Nanobody variants against a Streptomyces barstar family protein

The binding site on this barstar family protein from Streptomyces poses a mixed chemical problem. Its helices and strands present nonpolar side chains, charged side chains and exposed backbone, and a binder must make up for the water it displaces from each polar group it covers. All structures and outcomes here are computed, not measured, with each effect derived by comparing predicted interfaces.

Target sequence: MYSMTTAGGAGGRAAFFNAVRAVLPLDPPVVSSHSLDALSDSLWGGIYSTDDQKIAIIWEDSLRFFEDSPKEFEDACSVLAEVAESLTDEAFTVGRPKQVRVFVSRE

Starting nanobody: QWQLVESGGGLVQAGGSLRLSCTASGFTIEDYILGWYRQTAGNEREWVAFISPRDKTSYADSVEGRFTISRDNAKNTVYLQMNSLKPEDTAVYYCAAWPTPDRPVELVKYWGQGTPVTVSS

The predicted pose of the binder on its target:
Amino acid sequence: MYSMTTAGGAGGRAAFFNAVRAVLPLDPPVVSSHSLDALSDSLWGGIYSTDDQKIAIIWEDSLRFFEDSPKEFEDACSVLAEVAESLTDEAFTVGRPKQVRVFVSRE
Amino acid sequence: QWQLVESGGGLVQAGGSLRLSCTASGFTIEDYILGWYRQTAGNEREWVAFISPRDKTSYADSVEGRFTISRDNAKNTVYLQMNSLKPEDTAVYYCAAWPTPDRPVELVKYWGQGTPVTVSS
Repeated sequence: MYSMTTAGGAGGRAAFFNAVRAVLPLDPPVVSSHSLDALSDSLWGGIYSTDDQKIAIIWEDSLRFFEDSPKEFEDACSVLAEVAESLTDEAFTVGRPKQVRVFVSRE
Repeated sequence: QWQLVESGGGLVQAGGSLRLSCTASGFTIEDYILGWYRQTAGNEREWVAFISPRDKTSYADSVEGRFTISRDNAKNTVYLQMNSLKPEDTAVYYCAAWPTPDRPVELVKYWGQGTPVTVSS
């Protein structure tokens, strides 16, 4: 289980990148906050490399992020959903699929 | 099981008004971000409006001043009041919901099936 938060950040895309970098497994690491594709690939690789088959990601304090940056919220949710879906694919995972579930809370 | 059901669409003359409704079942809208989107043929869905659980609203530039999103938690319904309609507003309108409850729930974006709106000149 991984708990991430965008609370205390500056908002927008950078706050999402910082929340992910702080708690989620990334392989390779991502230093910039510019490319969502790079983050998606890194997060996929990071989760794939863990020993767990069932992973939960909890995004806390997500409502404030949405109210400040609704478009960035939608893009962030797409990154998480795309990674979760891709990790269920037998071919992409070479027969080692993962169940990744994403949760949100107001705080 | 959960669902969102839109209603209120139809044919209206330019300058007219329509009120769309979207009623949820299987969950209560109180803890959800609620929104309206629209889609014209050959295009991606375009965001129109949202309302947060704290009643913060936001609108696309193309509809601000003409459309109003609101909700009635007792009826589990979100509304889109559309005034001063233009032919460019012709689209299928979809409501959507994202969870934001106090405790963690799975991130699932719920979509309705859509209600068509045609604005004739």

Numbering runs sequentially along each chain and follows no antibody scheme. Each variant is made from and compared with the current lead, which is initially the starting nanobody.

Q: Say we engineer L107I into the binder. Is the prediction a gain, a loss or no real change in binding?

A: No real change. At this position in the binder's CDR3 loop, leucine and isoleucine both rest against target C77, V102 and V104 and form a backbone hydrogen bond with V102. The two isomers appear to do the same job, and the current lead keeps leucine.

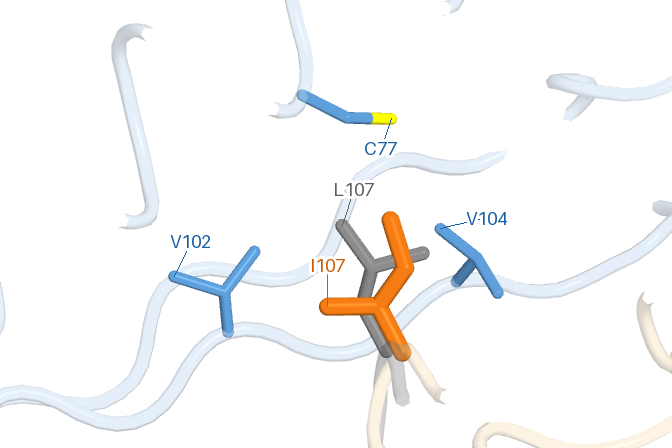
L107I beside target C77, V102 and V104, with the old side chain in gray, the new one in orange and target residues in blue. In every panel, a dashed line is a polar contact in that particular model; the text counts only contacts that most of the models share.

Q: Does predicted binding get worse or better with the S52R variant?

A: Worse, most likely. Binder S52, in CDR2, sits against target E67 and hydrogen bonds to it. Arginine might seem a natural partner for that glutamate, but it cannot be placed reliably in the model. It may simply be too large, and serine stays.

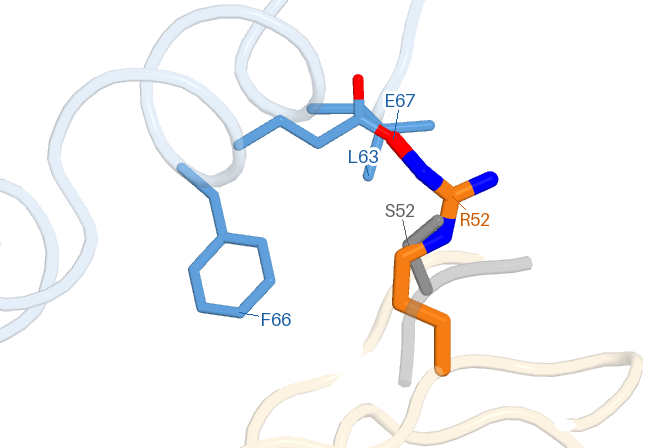
S52R with target L63, F66 and E67.

Q: Could S52L boost the binder's predicted affinity?

A: No, it likely reduces it. Leucine lacks the hydroxyl that serine offers to target E67, and its modelled position is uncertain. Added bulk and loss of the hydrogen bond are both plausible causes. The mutation is dropped.

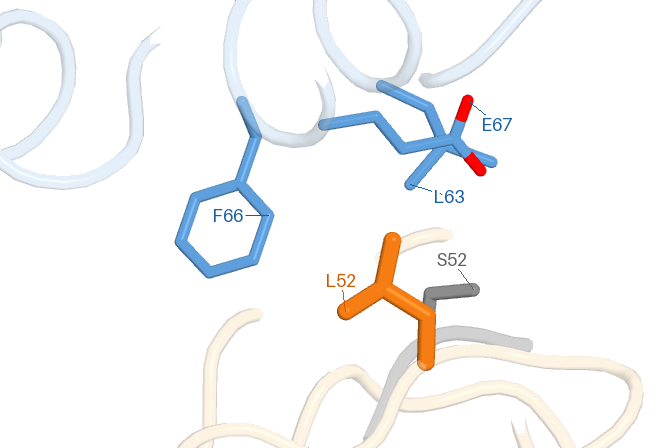
S52L with target L63, F66 and E67.

Q: Is the T100I variant expected to gain or lose affinity for the target?

A: It is expected to gain a great deal. Binder T100, in CDR3, hydrogen bonds through its backbone to target R106. Isoleucine keeps that bond and adds packing against target S62, L63 and R106, while binder P53 also comes into contact with R106. A larger, fully nonpolar side chain probably covers the target's leucine and the hydrocarbon stem of its arginine better. This variant becomes the current lead.

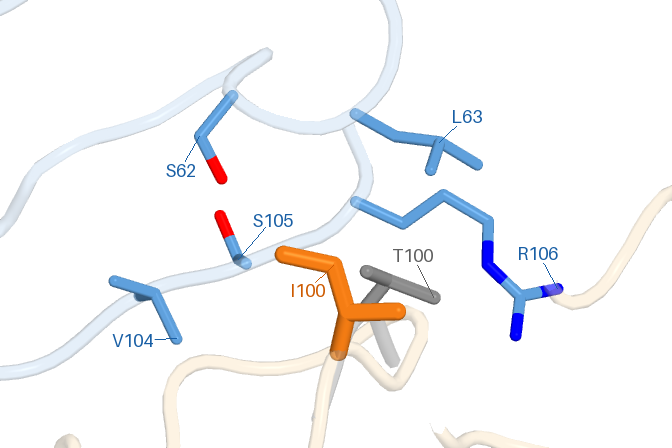
T100I with target S62, L63, V104, S105 and R106.

Q: What happens to modelled binding if we go with I100D?

A: It gets much weaker. Binder I100 lies against target S62, L63 and R106, whereas aspartate finds no well-defined placement. Burying a charge beside the target's leucine is probably costly. Isoleucine stays.

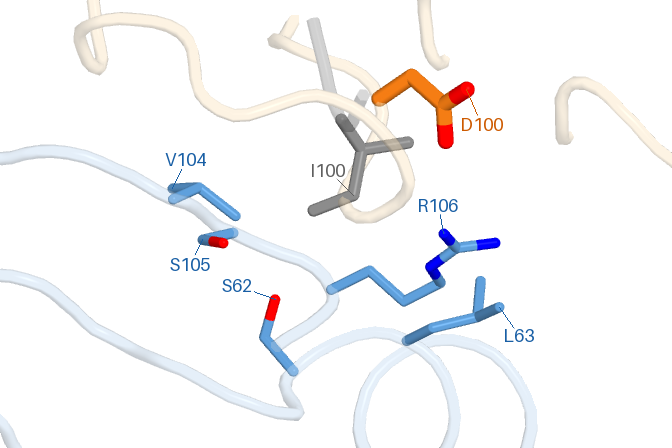
I100D with target S62, L63, V104, S105 and R106.

Q: With F50V, would the binder be predicted to hold the target more firmly?

A: No, about as firmly as before. Binder F50, in CDR2, touches F66 and P70 on the target's helical surface, and the smaller valine still reaches both. Nonpolar contact seems sufficient here without an aromatic ring. The current lead keeps phenylalanine.

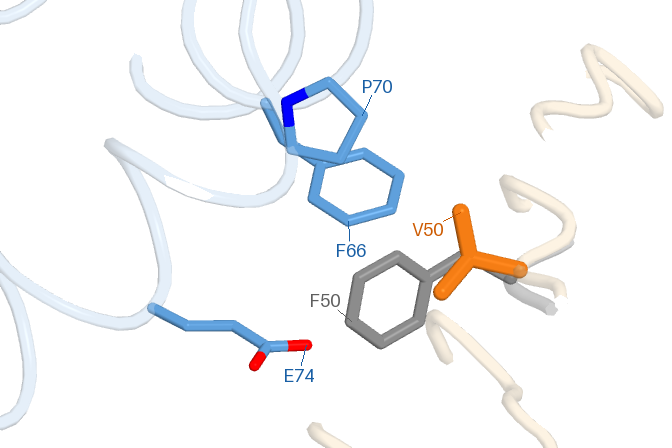
F50V with target F66, P70 and E74.

Q: Say we put D102K into the binder. Should we expect a gain, a loss or no real change?

A: No real change in predicted binding. Binder D102, in CDR3, forms a salt bridge with target R106, while lysine only grazes target S105, R106 and E107. The bridge may be worth little overall, perhaps because aspartate also sits near the target's acidic E107. The mutation is not carried forward.

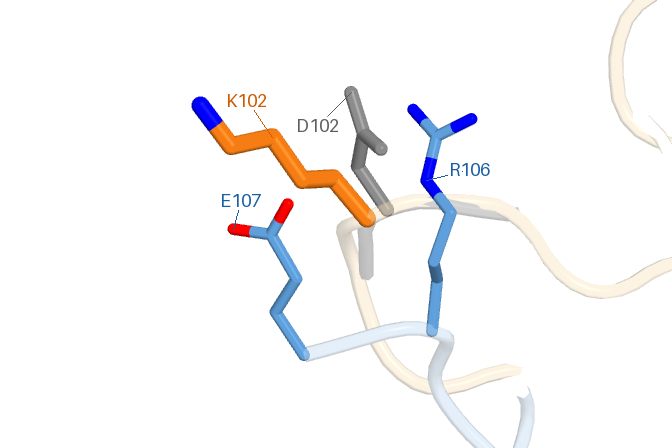
D102K with target R106 and E107.

Q: Is binding computed to get worse or better with D31Y?

A: Worse, most likely. Binder D31, in CDR1, also forms a salt bridge with target R106, but tyrosine makes no lasting contact with the target. Binder P53 loses its packing against R106 too, and binder I100 its backbone hydrogen bond. This suggests that the aspartate helps position the arginine for other partners, so salt bridges to the same residue need not be equally valuable. Aspartate stays.

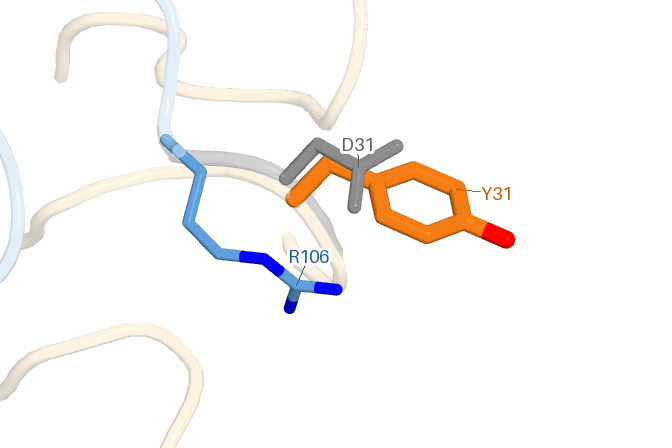
D31Y with target R106.

Q: Could W98M raise the binder's computed affinity?

A: Yes, it likely does. Despite its size, binder W98 in CDR3 only brushes target E74. Methionine instead settles against target F73 and V104, probably because its flexible, nonpolar chain reaches a surface that the rigid ring cannot. The current lead now carries T100I and W98M.

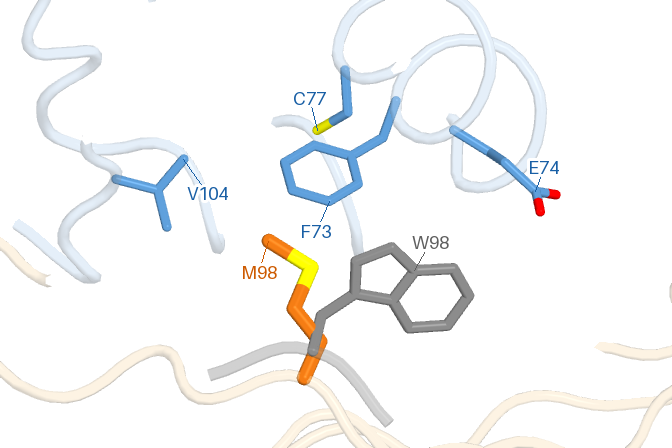
W98M with target F73, E74, C77 and V104.

Q: Assess whether the S52M variant is predicted to gain or lose affinity.

A: It is predicted to lose heavily. In the current lead, binder S52 fits against target F66 and E67 and hydrogen bonds to E67. Methionine cannot replace the hydroxyl and has no dependable position in the model. Since arginine and leucine also fare worse, the site appears to suit a small hydrogen-bond donor. Serine stays.

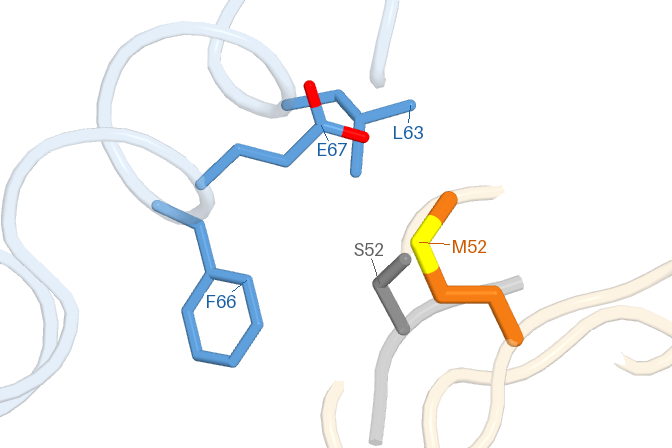
S52M with target L63, F66 and E67.

Q: What happens to predicted binding with V105L?

A: It gets weaker. Binder V105, in CDR3, pairs backbone to backbone with target V104, and leucine preserves that hydrogen bond. The contacts do not explain the loss. The current lead keeps valine.

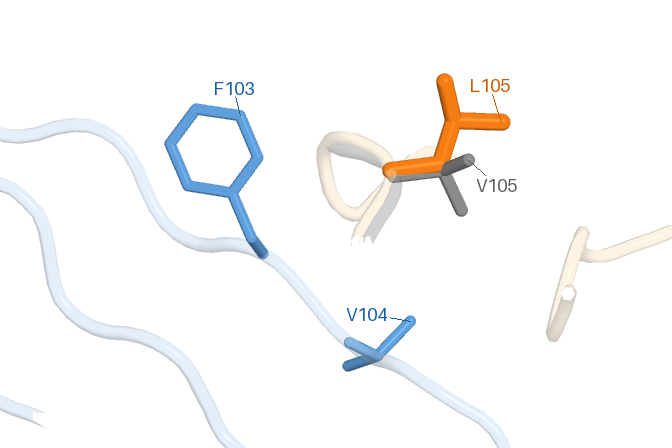
V105L with target F103 and V104.

Q: Would L107F give the binder a firmer modelled hold on the target?

A: No, a less firm one. In the current lead, binder L107 touches target C77 and V102. Phenylalanine keeps the C77 contact and the backbone bond to V102, but shifts its packing from V102 to target V104. Binder M98 loses contact with target F73 and V104, suggesting that the ring crowds it out. A close approach of like charges, binder D102 and target E107, also disappears, evidently without making up the difference. Leucine stays.

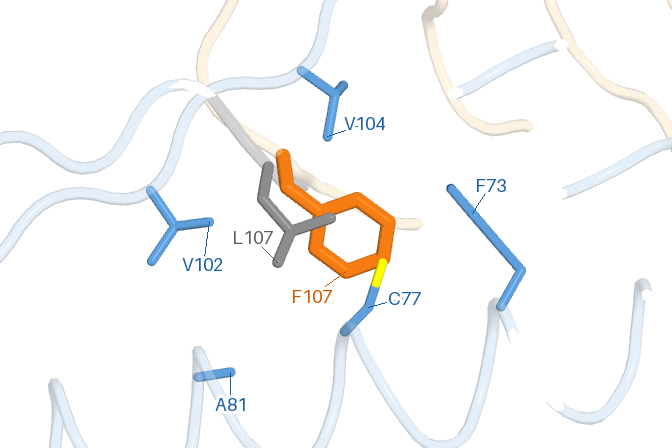
L107F with target F73, C77, A81, V102 and V104.

Q: Say we introduce P53E. Gain, loss or no real change in computed binding?

A: A large loss. Binder P53, in CDR2, rests against target L63 and R106, while glutamate's placement is unresolved. It could in principle pair with the arginine, but putting a charge beside the leucine and removing proline's restraint on the loop may cost more. Proline is retained.

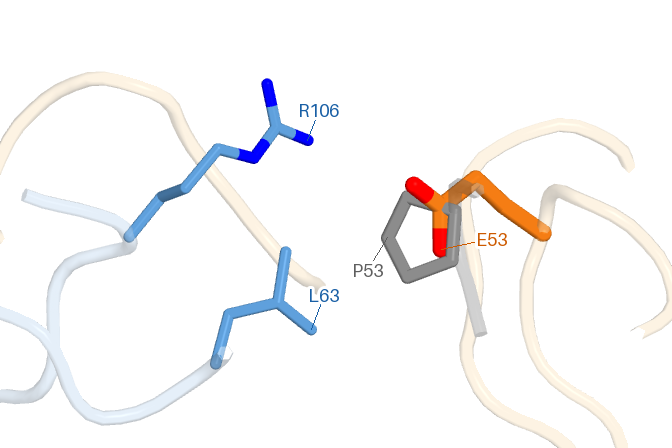
P53E with target L63 and R106.

Q: Does the I33E variant make predicted binding worse or better?

A: Much worse, most likely. Binder I33, in CDR1, meets a nonpolar cluster of target L63, F66 and F73. Glutamate still touches the rings but loses L63. Binder P53 and M98 also lose contact with target R106 and V104 respectively, and binder K56 loses its hydrogen bond to the backbone of target E67. A charge in this cluster seems to unsettle the wider interface. Isoleucine stays.

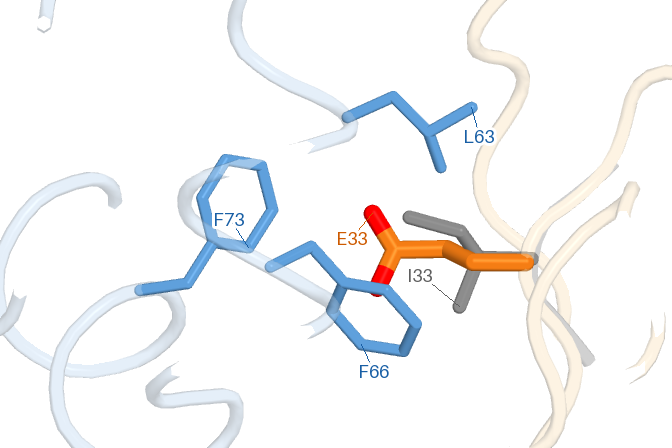
I33E with target L63, F66 and F73.

Q: Could I100Y boost modelled binding?

A: No, it likely reduces it sharply. Tyrosine touches target L63 and F66 but gives up isoleucine's packing against target S62 and R106 and its backbone bond to R106. Binder F50 and M98 gain contact with target E74, and binder P101 with target L63. However, binder D31 loses its salt bridge to R106, and binder I33 and F50 part from target L63 and F66 respectively. The ring is probably too bulky for the existing arrangement, and the mutation is dropped.

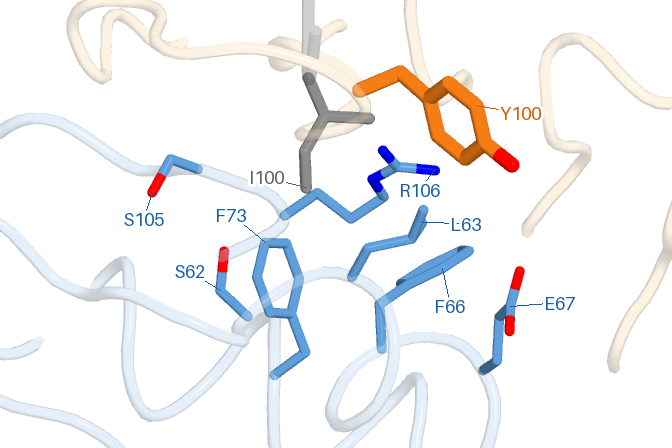
I100Y with target S62, L63, F66, E67, F73, S105 and R106.

Q: Is the K56V variant expected to gain or lose affinity?

A: Neither; predicted affinity holds. Binder K56, in CDR2, lies against target E67 and hydrogen bonds to its backbone. Valine keeps the contact without the bond, which suggests that this bond adds little, perhaps because water can replace it. The current lead keeps lysine.

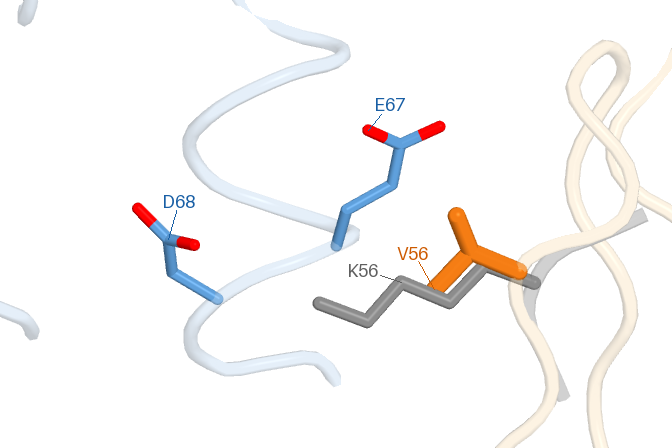
K56V with target E67 and D68.

Q: What happens to computed binding if we go with Y32F?

A: It is roughly unchanged. Neither tyrosine nor phenylalanine at this binder CDR1 position makes persistent contact with the target, so removing the hydroxyl appears to cost the interface nothing. Tyrosine stays.

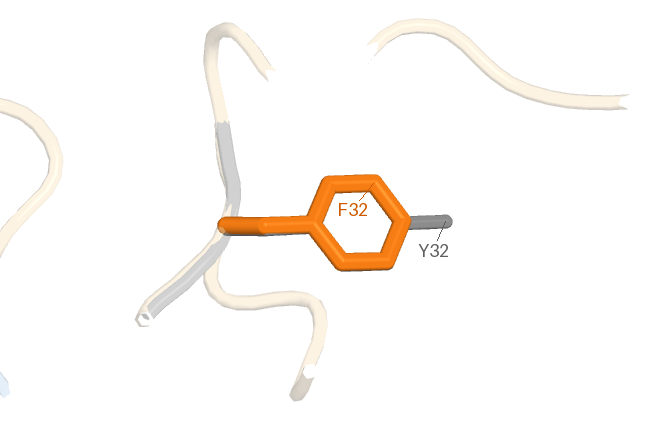
Y32F, with no target residue close enough to be drawn.

Q: With I33Y, would the binder be expected to hold on more firmly?

A: No, far less firmly. Like isoleucine, tyrosine touches target L63, F66 and F73, and it adds hydrogen bonds to target S62 and the backbone of L63. Yet binder P53 loses target L63, binder M98 loses target V104, and binder K56 loses its bond to the backbone of target E67. The larger ring probably displaces other parts of the interface, at a cost the new bonds cannot repay. Isoleucine is retained.

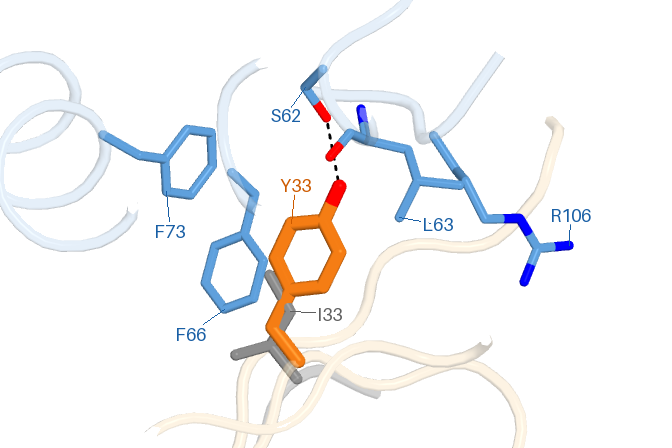
I33Y with target S62, L63, F66, F73 and R106.

The best design in the series carries T100I and W98M. Its interface is modelled with confidence, and it is predicted to bind far better than the starting nanobody.

Final sequence: QWQLVESGGGLVQAGGSLRLSCTASGFTIEDYILGWYRQTAGNEREWVAFISPRDKTSYADSVEGRFTISRDNAKNTVYLQMNSLKPEDTAVYYCAAMPIPDRPVELVKYWGQGTPVTVSS

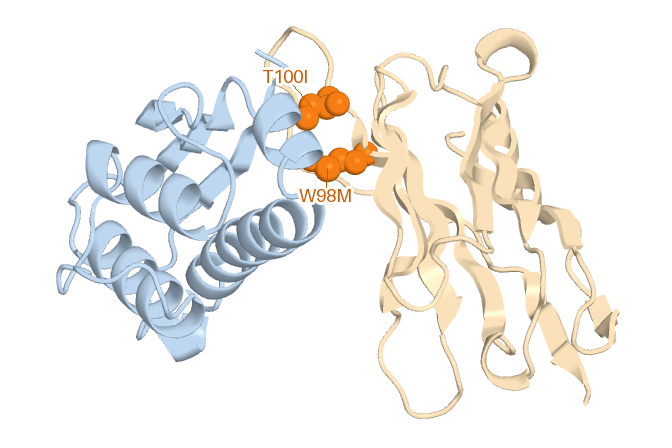
The whole final complex, with the target in pale blue, the binder in pale orange and the side chains changed by W98M and T100I as orange spheres.

The predictions favor a binder that covers the target's L63, F66, F73, C77 and V104 with medium-sized nonpolar side chains: isoleucine at binder positions 33 and 100, methionine at 98, and leucine at 107, where isoleucine does about as well. Aromatic rings fare worse at all four positions, and acidic residues fare far worse at 33 and 100 and in place of binder P53.

Around this core, the predictions favor a small serine at binder position 52 to meet target E67, and aspartate at binder position 31 to hold target R106. The favored design also pairs the backbone of binder P101, V105 and L107 with target R106, V104 and V102, with valine preferred over leucine at 105. Binder Y37 and K109 engage target E74, and binder E106 engages target R101, although no variant tests their value. Binder positions 32, 50, 56 and 102 tolerate the mutations tried. The main things to avoid are charge against the nonpolar core, larger side chains at binder position 52, and bulky rings that make new contacts at their neighbors' expense.